Scientist: The target is a YopX protein domain-containing protein.

Target sequence: MIKTYRKVATIQAEQFDGSDEMFKKYNITPPMPLDPDYTINTLEGDMVLGVNDWIATGVDGEHWAIRDDIFKKSYMEVGNDKKIVKAVQFDSWDEEMMSTIGVYTYDYGIHLININGLQVFLSQGDWIVTYQDGSQFVIPDEDWKAKK

Starting minibinder sequence: GSEDDYAWAYFIDRRGRRYRLLVNLSEKLDEVVEYLREKLGYDLDDPELVEELKRRAAEAFRELADRVQFRSMSSLFDMLRPILERLYEEAQQ

Structure prediction before any mutation:
């Protein structure tokens, strides 16, 4: 009997308010004088969490952090928001392209692009992609080529 | 190494999740210095110059660290390189 399966993502989510109650509930490490971030410790490293971001809980009870702007897009448009509608390869010698896509030069000549309030570092040859939902991401050239 | 050899670096993955990893910055700077010396011909044979450039590069990296997101560890190398190149140029003046 042929059966069709769909990956079911069962997620519980709570918006982080910075309270001590949530620190205990989710084992969140609050900022310290020499460690300025709220974090959730995971096997992949410390996940950085901001106030108003979302704490997701998976089917196995694992927790992770989701930025508020990504959470709103991900849950409203799951399954239909993965199409790339624009892709531009970063070339640090092309000042017109940099101006057009919003790449700027910062201290020490490093190149950054602002994606949803985060300053993302750009290496030569990185791809700046825009998805159908308007969100953006940076994909290293080697990863871009592996997709094709 | 000492705790001064390490720094936090911030990463973002394909799902938009942010991570930080404690990176042996001194070791990464050694890798960049070796690349500059061996592959690009920079005059970096003087150990006193190298240690001063590494110290200044580490200071610069820490000032930038929480403002910059990386896609990979190779992106970290690519950021440290122009920092060291600029500081080398300044040291030659």
């Amino acid at each position: 009997m042929i059966k069709t399966y769909r990956k079911v993502a069962t997620i519980q989510a709570e918006q982080f308010d910075g309270s001590d109650e949530m620190f205990k509930k989710y084992n969140i490490t609050p900022p310290m004088p020499l460690d300025p971030d709220y974090t959730i410790n995971t096997l992949e490293g410390d996940m950085v969490l901001g106030v108003n971001d979302w704490i997701a809980t998976g089917v196995d009870g694992e927790h992770w952090a989701i930025r508020d702007d990504i959470f709103k897009k991900s849950y409203m448009e799951v399954g239909n928001d993965k199409k790339i509608v624009k892709a531009v390869q970063f070339d640090s010698w092309d000042e017109e392209m940099m101006s057009t896509i919003g790449v700027y030069t910062y201290d020490y000549g490093i190149h950054l692009i602002n994606i949803n309030g985060l300053q993302v570092f750009l290496s030569q040859g990185d791809w700046i992609v825009t998805y159908q939902d308007g969100s953006q991401f940076v994909i290293p050239d080697e990863d871009w080529k592996a997709k094709k | 190494g000492s705790e001064d050899d390490y720094a936090w670096a911030y990463f973002i993955d394909r799902r938009g999740r942010r991570y930080r990893l404690l990176v042996n910055l001194s070791e990464k700077l050694d890798e960049v210095v070796e690349y500059l010396r061996e592959k690009l011909g920079y005059d970096l044979d003087d150990p006193e110059l190298v240690e001063e450039l590494k110290r200044r590069a580490a200071e610069a990296f820490r000032e930038l660290a929480d403002r910059v997101q990386f896609r990979s560890m190779s992106s970290l190398f690519d950021m440290l390189r122009p920092i060291l190149e600029r500081l080398y140029e300044e040291a030659q003046q």

The structures and outcomes we discuss are a model's predictions, plausible but not confirmed by measurement.

What does Met79→Phe do in the binder's third helix?

Colleague: Predicted binding is about the same. Either hydrophobic side chain rests against the target's Ile110 and Phe121. Binder Ile83 now also reaches Ile110, but the starting design remains the incumbent.

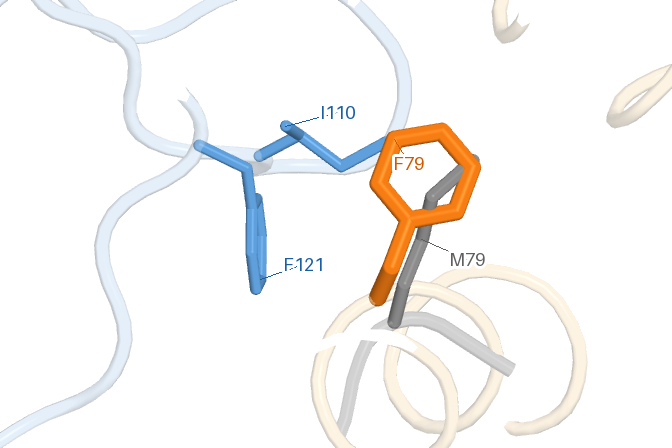
Met79→Phe beside target Ile110 and Phe121, with the old side chain gray, the new one orange and target residues blue. In every panel, a dashed line is a polar contact in that particular model; some don't hold up in repeat predictions, and the text doesn't count them.

Scientist: And Arg18→Thr, in the second strand?

Colleague: Expected affinity hardly moves. Arg18 makes a backbone hydrogen bond with target Val48 and lies against Val48 and Leu118, whereas threonine only grazes Leu118. Nearby strand contacts go too, suggesting that they contribute little.

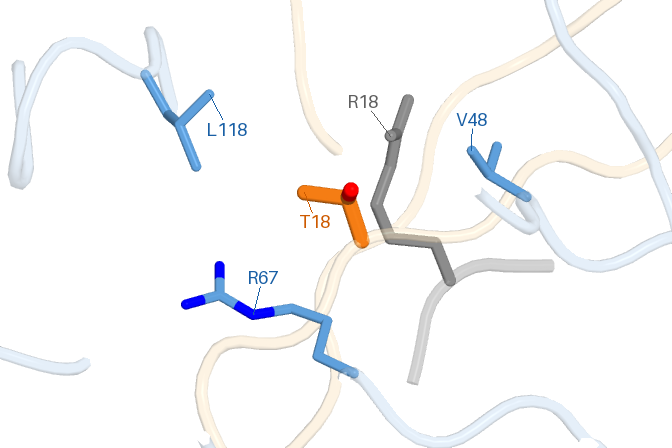
Arg18→Thr with target Val48, Arg67 and Leu118.

Scientist: What about Ile12→Met in the first strand, with Arg67→Ser in the second helix?

Colleague: Predicted binding is essentially unchanged. Methionine meets target Leu118 more fully than isoleucine, while position 67 trades hydrogen bonding to target Tyr106 for bonding to target Gln119.

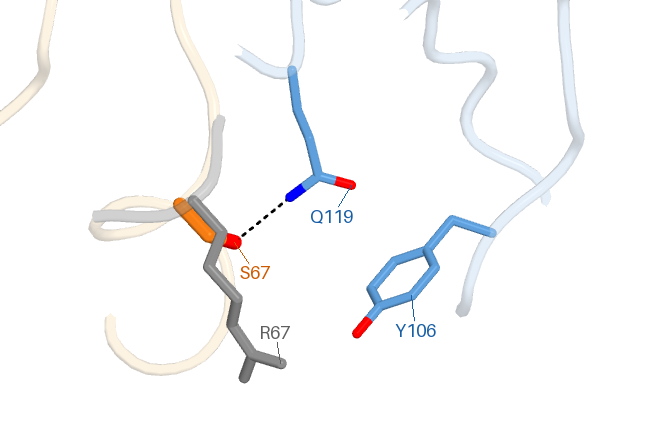
Arg67→Ser with target Tyr106 and Gln119.

Scientist: How does Arg20→Glu with Arg71→Glu fare?

Colleague: It brings a large predicted loss. In the incumbent, Arg20 on the second strand forms salt bridges with target Asp35, Asp37 and Asp46, and Arg71, in a loop, hydrogen-bonds to the backbone of target Val138. The aspartates could repel Glu20, but the mutant cannot be placed reliably, and either mutation could be responsible.

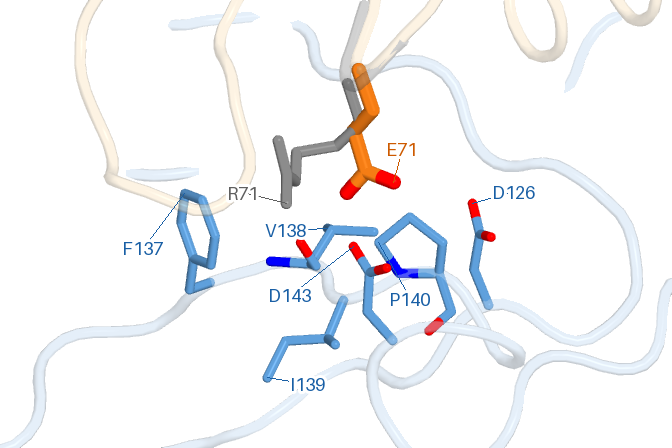
Arg71→Glu laid onto the earlier design's pose, near target Asp126, Val138, Pro140 and Asp143.

Scientist: And Ile12→Glu with Leu64→Tyr?

Colleague: Predicted binding is weaker. Ile12 brushes target Leu118, and Leu64, on the second helix, nestles against target Tyr106 and Tyr108. Charge or extra bulk may suit these surfaces poorly, though the mutant's placement is too uncertain to tell.

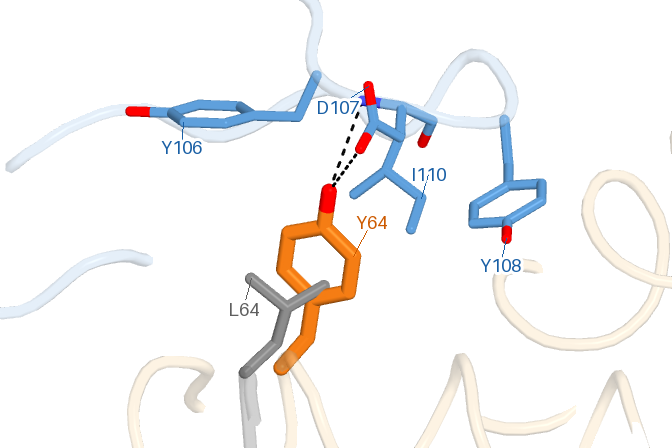
Leu64→Tyr with target Tyr106, Tyr108 and Ile110.

Scientist: What happens with Ala65→Val and Arg67→Pro, both in the second helix?

Colleague: The mutant is expected to bind about equally well. Position 65 has no lasting target contact either way. Proline gives up the hydrogen bond to target Tyr106 and only skims target Gln119, so that bond seems dispensable.

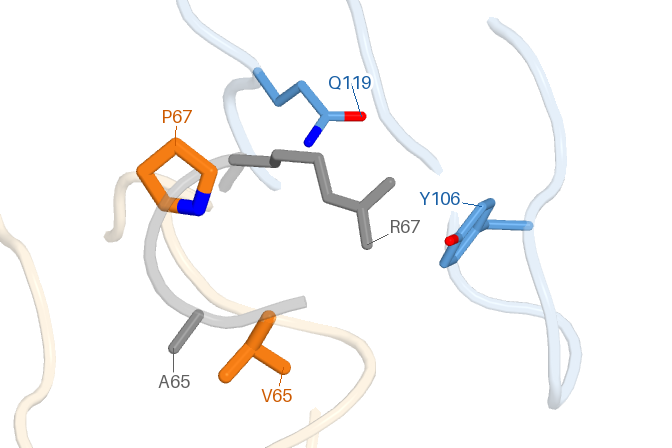
Arg67→Pro and Ala65→Val with target Tyr106 and Gln119.

Scientist: And Arg15→Trp, in the loop between the strands, with Arg18→Phe?

Colleague: There is no clear predicted change. Trp15 removes a positive charge near target Lys7 and brushes target Phe137. Phe18 loses the backbone bond but leans on the target's Val48 and Arg67, while binder Arg17 gains a salt bridge to target Glu44.

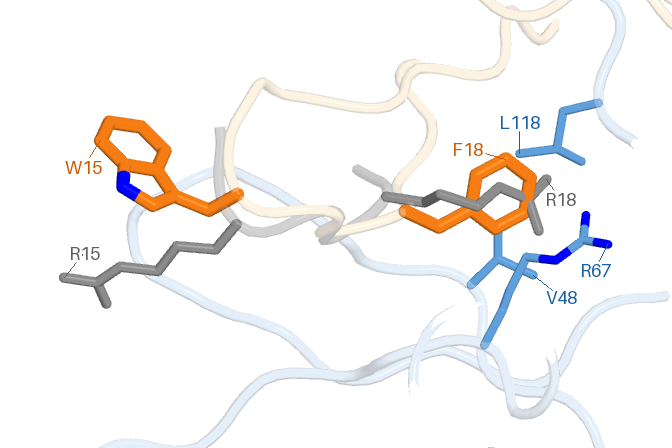
Arg18→Phe and Arg15→Trp with target Val48, Arg67 and Leu118.

Scientist: What of Trp8→His with Ile83→Leu?

Colleague: The pair is expected to reduce affinity. Trp8, on the first strand, scarcely reaches target Asp46, while Ile83, on the third helix, sits against target Tyr108. Leucine's different branching might fit less well, but without a dependable model of the complex the cause stays open.

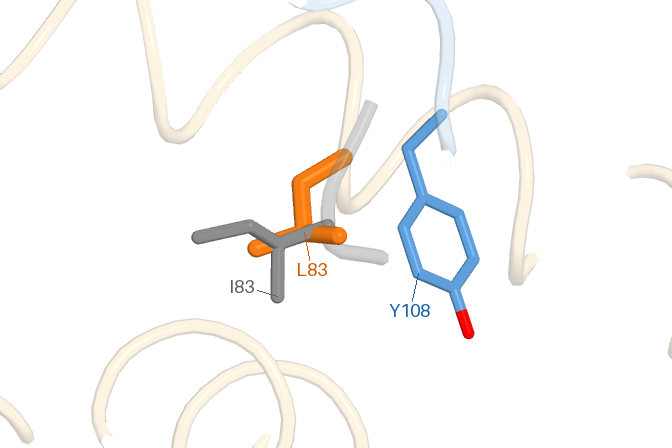
Ile83→Leu with target Tyr108.

Scientist: And Arg18→Val with Ser75→Phe?

Colleague: That is expected to be a weaker binder, with no trustworthy placement. Ser75, on the third helix, already lies against target Phe121, so a ring may crowd it. Position 18 tolerates other replacements beside target Val48 and Leu118, which casts suspicion on Phe75 without isolating it.

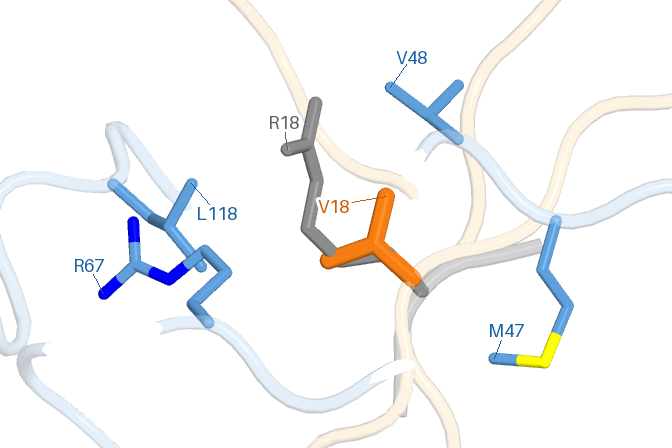
Arg18→Val with target Met47, Val48, Arg67 and Leu118.

Scientist: What does Arg67→Phe do alone?

Colleague: Predicted binding is stronger, and this mutant becomes the incumbent. The hydrogen bond to target Tyr106 gives way to a ring lying against Tyr106 and Gln119, and binder Leu64 now reaches target Ile110. Aromatic packing seems to suit this patch better than the polar contacts of arginine or serine.

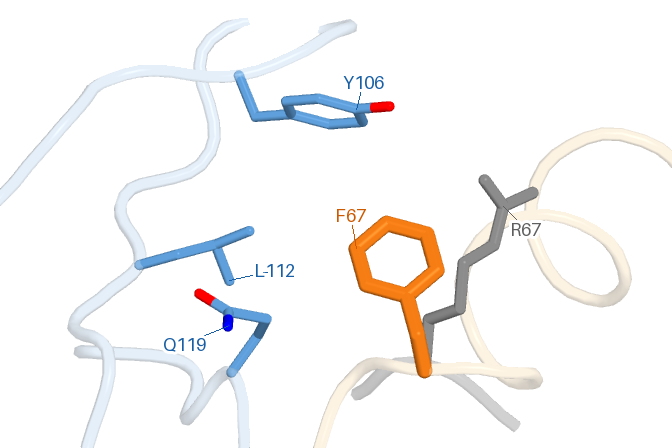
Arg67→Phe with target Tyr106, Leu112 and Gln119.

Scientist: With Phe67 in place, how does Met79→Phe fare?

Colleague: Expected affinity stays level, so methionine remains. Both residues contact target Ile110 and Phe121. The binder shifts, and its Tyr10 leaves target Asp37 and Val48.

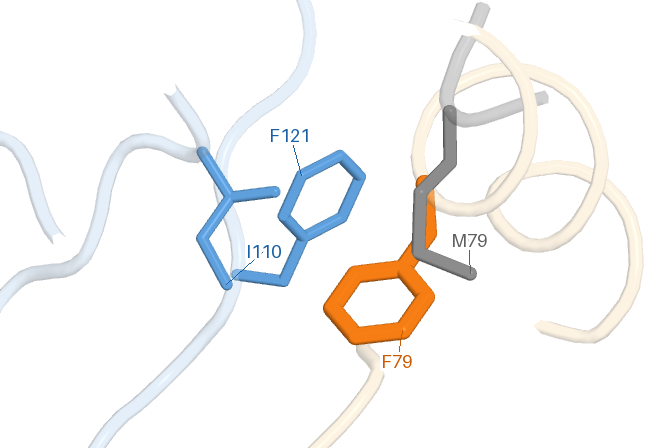
Met79→Phe with target Ile110 and Phe121.

Scientist: And Phe67→Pro with Val68→Leu, in the adjoining loop?

Colleague: That is a predicted loss. Proline abandons target Tyr106 and hardly meets Gln119, while Leu68 keeps target Leu112 but loses Phe121. Binder Arg14 and Leu64 also part from target Phe137 and Ile110, respectively. Removing the ring probably undoes its benefit, although Leu68 may contribute.

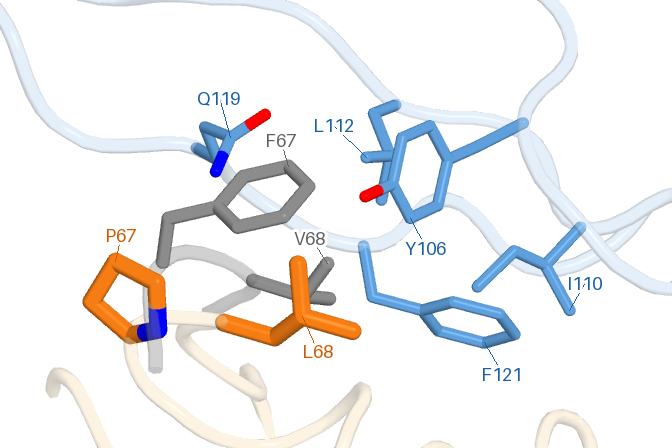
Val68→Leu and Phe67→Pro with target Tyr106, Leu112, Gln119 and Phe121.

Scientist: What about Gln69→Arg, in that same loop, with Ser75→Ala?

Colleague: Together they are expected to enhance affinity, and both join the incumbent. Arg69 keeps the backbone hydrogen bonds to target Gln119 and Phe121 and still lies along Leu118 and Val120, though it no longer packs against Gln119. Alanine, like serine, touches target Phe121. The binder shifts, releasing its Tyr10 from target Asp37 and Val48. A small nonpolar residue may suit the Phe121 ring, but the contacts don't reveal which mutation helps.

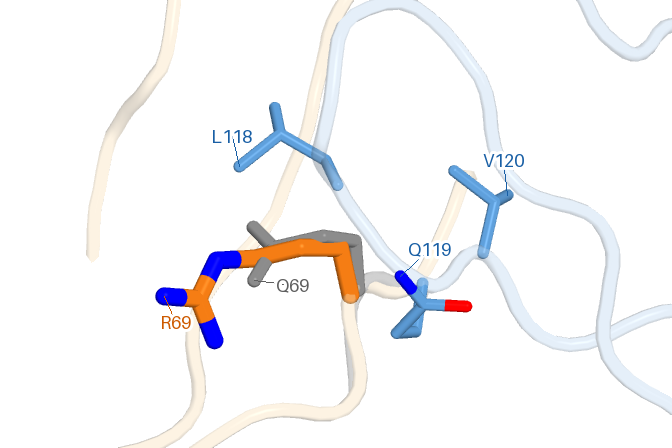
Gln69→Arg with target Leu118, Gln119 and Val120.

Scientist: And Arg71→Asn with Met79→Phe?

Colleague: Predicted binding is comparable, so neither is kept. The incumbent's Arg71 now forms a salt bridge with target Asp126; asparagine instead hydrogen-bonds to Asp126 and the target's Val138 backbone. Phe79 retains methionine's partners, while binder Leu64 loses target Ile110.

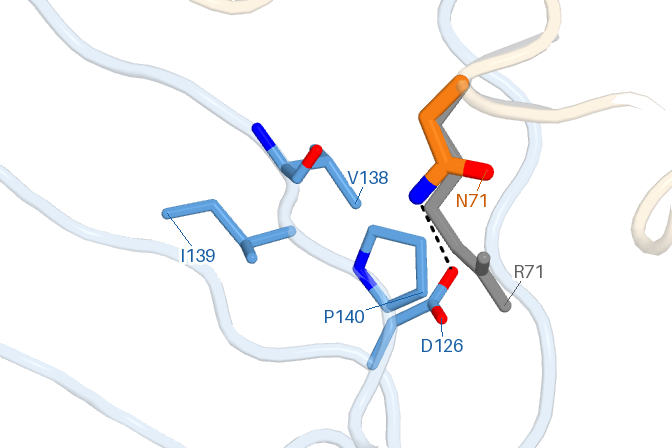
Arg71→Asn near target Asp126, Val138 and Pro140, with the old binder laid onto the new pose.

Scientist: How about Arg71→Tyr with Met79→Gln?

Colleague: Predicted binding is far weaker. Tyrosine lies against target Val120 and Val138 but forfeits the Asp126 salt bridge and the Pro140 contact. Glutamine keeps target Phe121 but loses Ile110. The binder moves, and its Leu64 leaves target Tyr108, although its second strand gains contacts. A polar amide on a hydrophobic patch may be costly, as may losing polar bonding at 71.

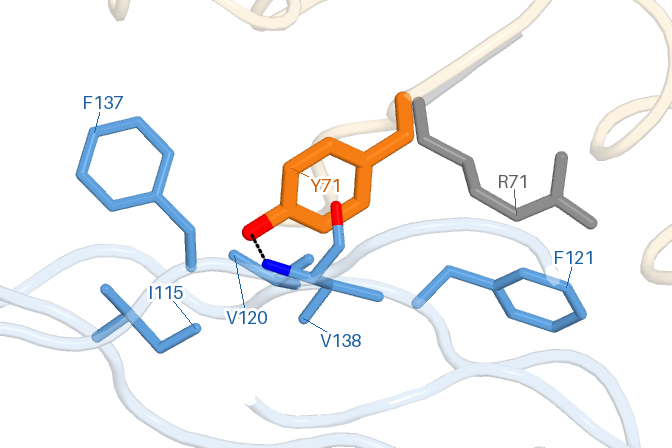
Arg71→Tyr near target Val120, Phe137 and Val138, with the old binder laid onto the new pose.

Scientist: And Arg71→Asn by itself?

Colleague: It is predicted to be neutral, and arginine stays. Asparagine hydrogen-bonds to the backbone of target Val138 and touches Pro140, so the salt bridge to target Asp126 appears replaceable.

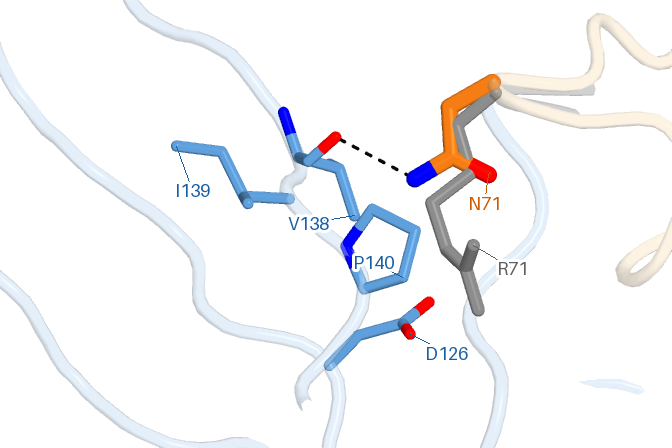
Arg71→Asn beside target Asp126, Val138 and Pro140, with the old binder laid onto the new pose.

Scientist: What does Leu64→Phe do?

Colleague: It is expected to reduce affinity. The ring meets the same target residues, Tyr106, Tyr108 and Ile110, but the binder shifts and its Val68 loses target Phe121. The site may be too tight for an aromatic, which would also fit the mutant carrying Tyr64.

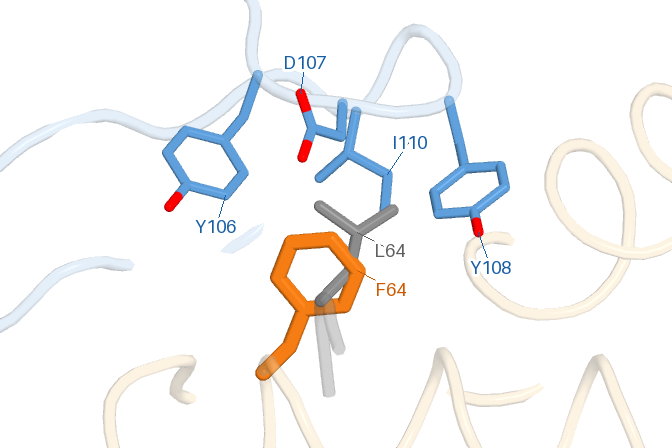
Leu64→Phe with target Tyr106, Tyr108 and Ile110.

Scientist: And Arg15→Glu with Met79→Phe?

Colleague: This is expected to be a stronger binder, and both mutations are kept. Arg15 grazes target Val78, Gly79 and Asn80, whereas glutamate has no persistent partner. Binder Phe79 still rests on target Ile110 and Phe121, and as the binder shifts, its Leu64 loses Ile110. These contacts don't explain the predicted gain. Phe79 makes little difference in earlier mutants, hinting that the charge reversal matters, but Glu15 is never examined alone.

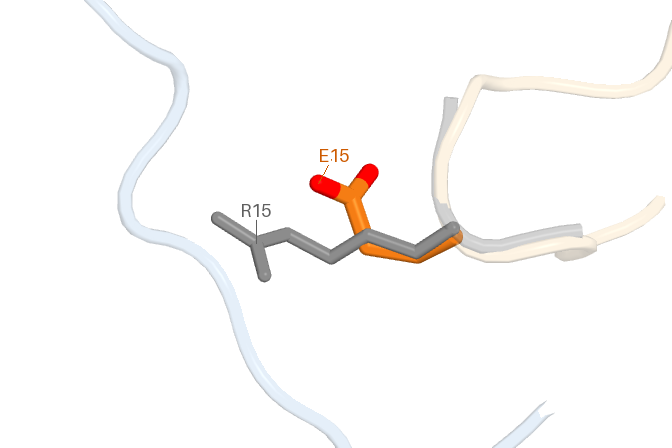
Arg15→Glu, with the old binder laid onto the new pose and no target residue near enough to draw.

Scientist: Which design is best overall?

Colleague: The one carrying Arg15→Glu, Arg67→Phe, Gln69→Arg, Ser75→Ala and Met79→Phe. Its predicted binding is far stronger than the starting design's, and its interface is modelled with confidence.

Final sequence: GSEDDYAWAYFIDREGRRYRLLVNLSEKLDEVVEYLREKLGYDLDDPELVEELKRRAAEAFRELADFVRFRSMSALFDFLRPILERLYEEAQQ

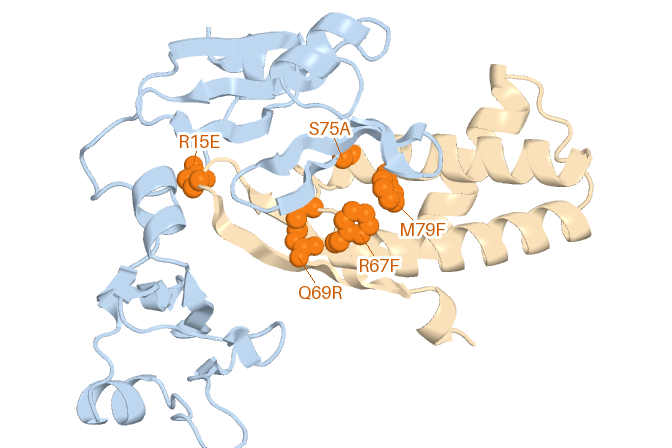
The final complex, with the target pale blue, the binder pale orange and side chains that differ from the start as orange spheres.

Scientist: So what does this target want from a binder?

Colleague: The predictions favor covering the target's Tyr106, Tyr108, Ile110, Leu112 and Phe121 with well-fitted nonpolar side chains. On the binder, that means phenylalanine at 67, leucine at 64, valine at 68, a small residue at 75, and methionine or phenylalanine at 79, with Ala60, Ile83, Arg86 and Leu87 gathered around target Tyr108.

They also favor keeping the backbone bonds from binder position 69 to target Gln119 and Phe121, the hydrogen bond from binder Asp78 to target Ser123, and arginine or asparagine at 71.

They argue against an aromatic at 64 and, less certainly because the mutations come in pairs, against losing the ring at 67, bulk at 75, a polar residue at 79, and glutamate at 20 or 71 near the target's aspartates.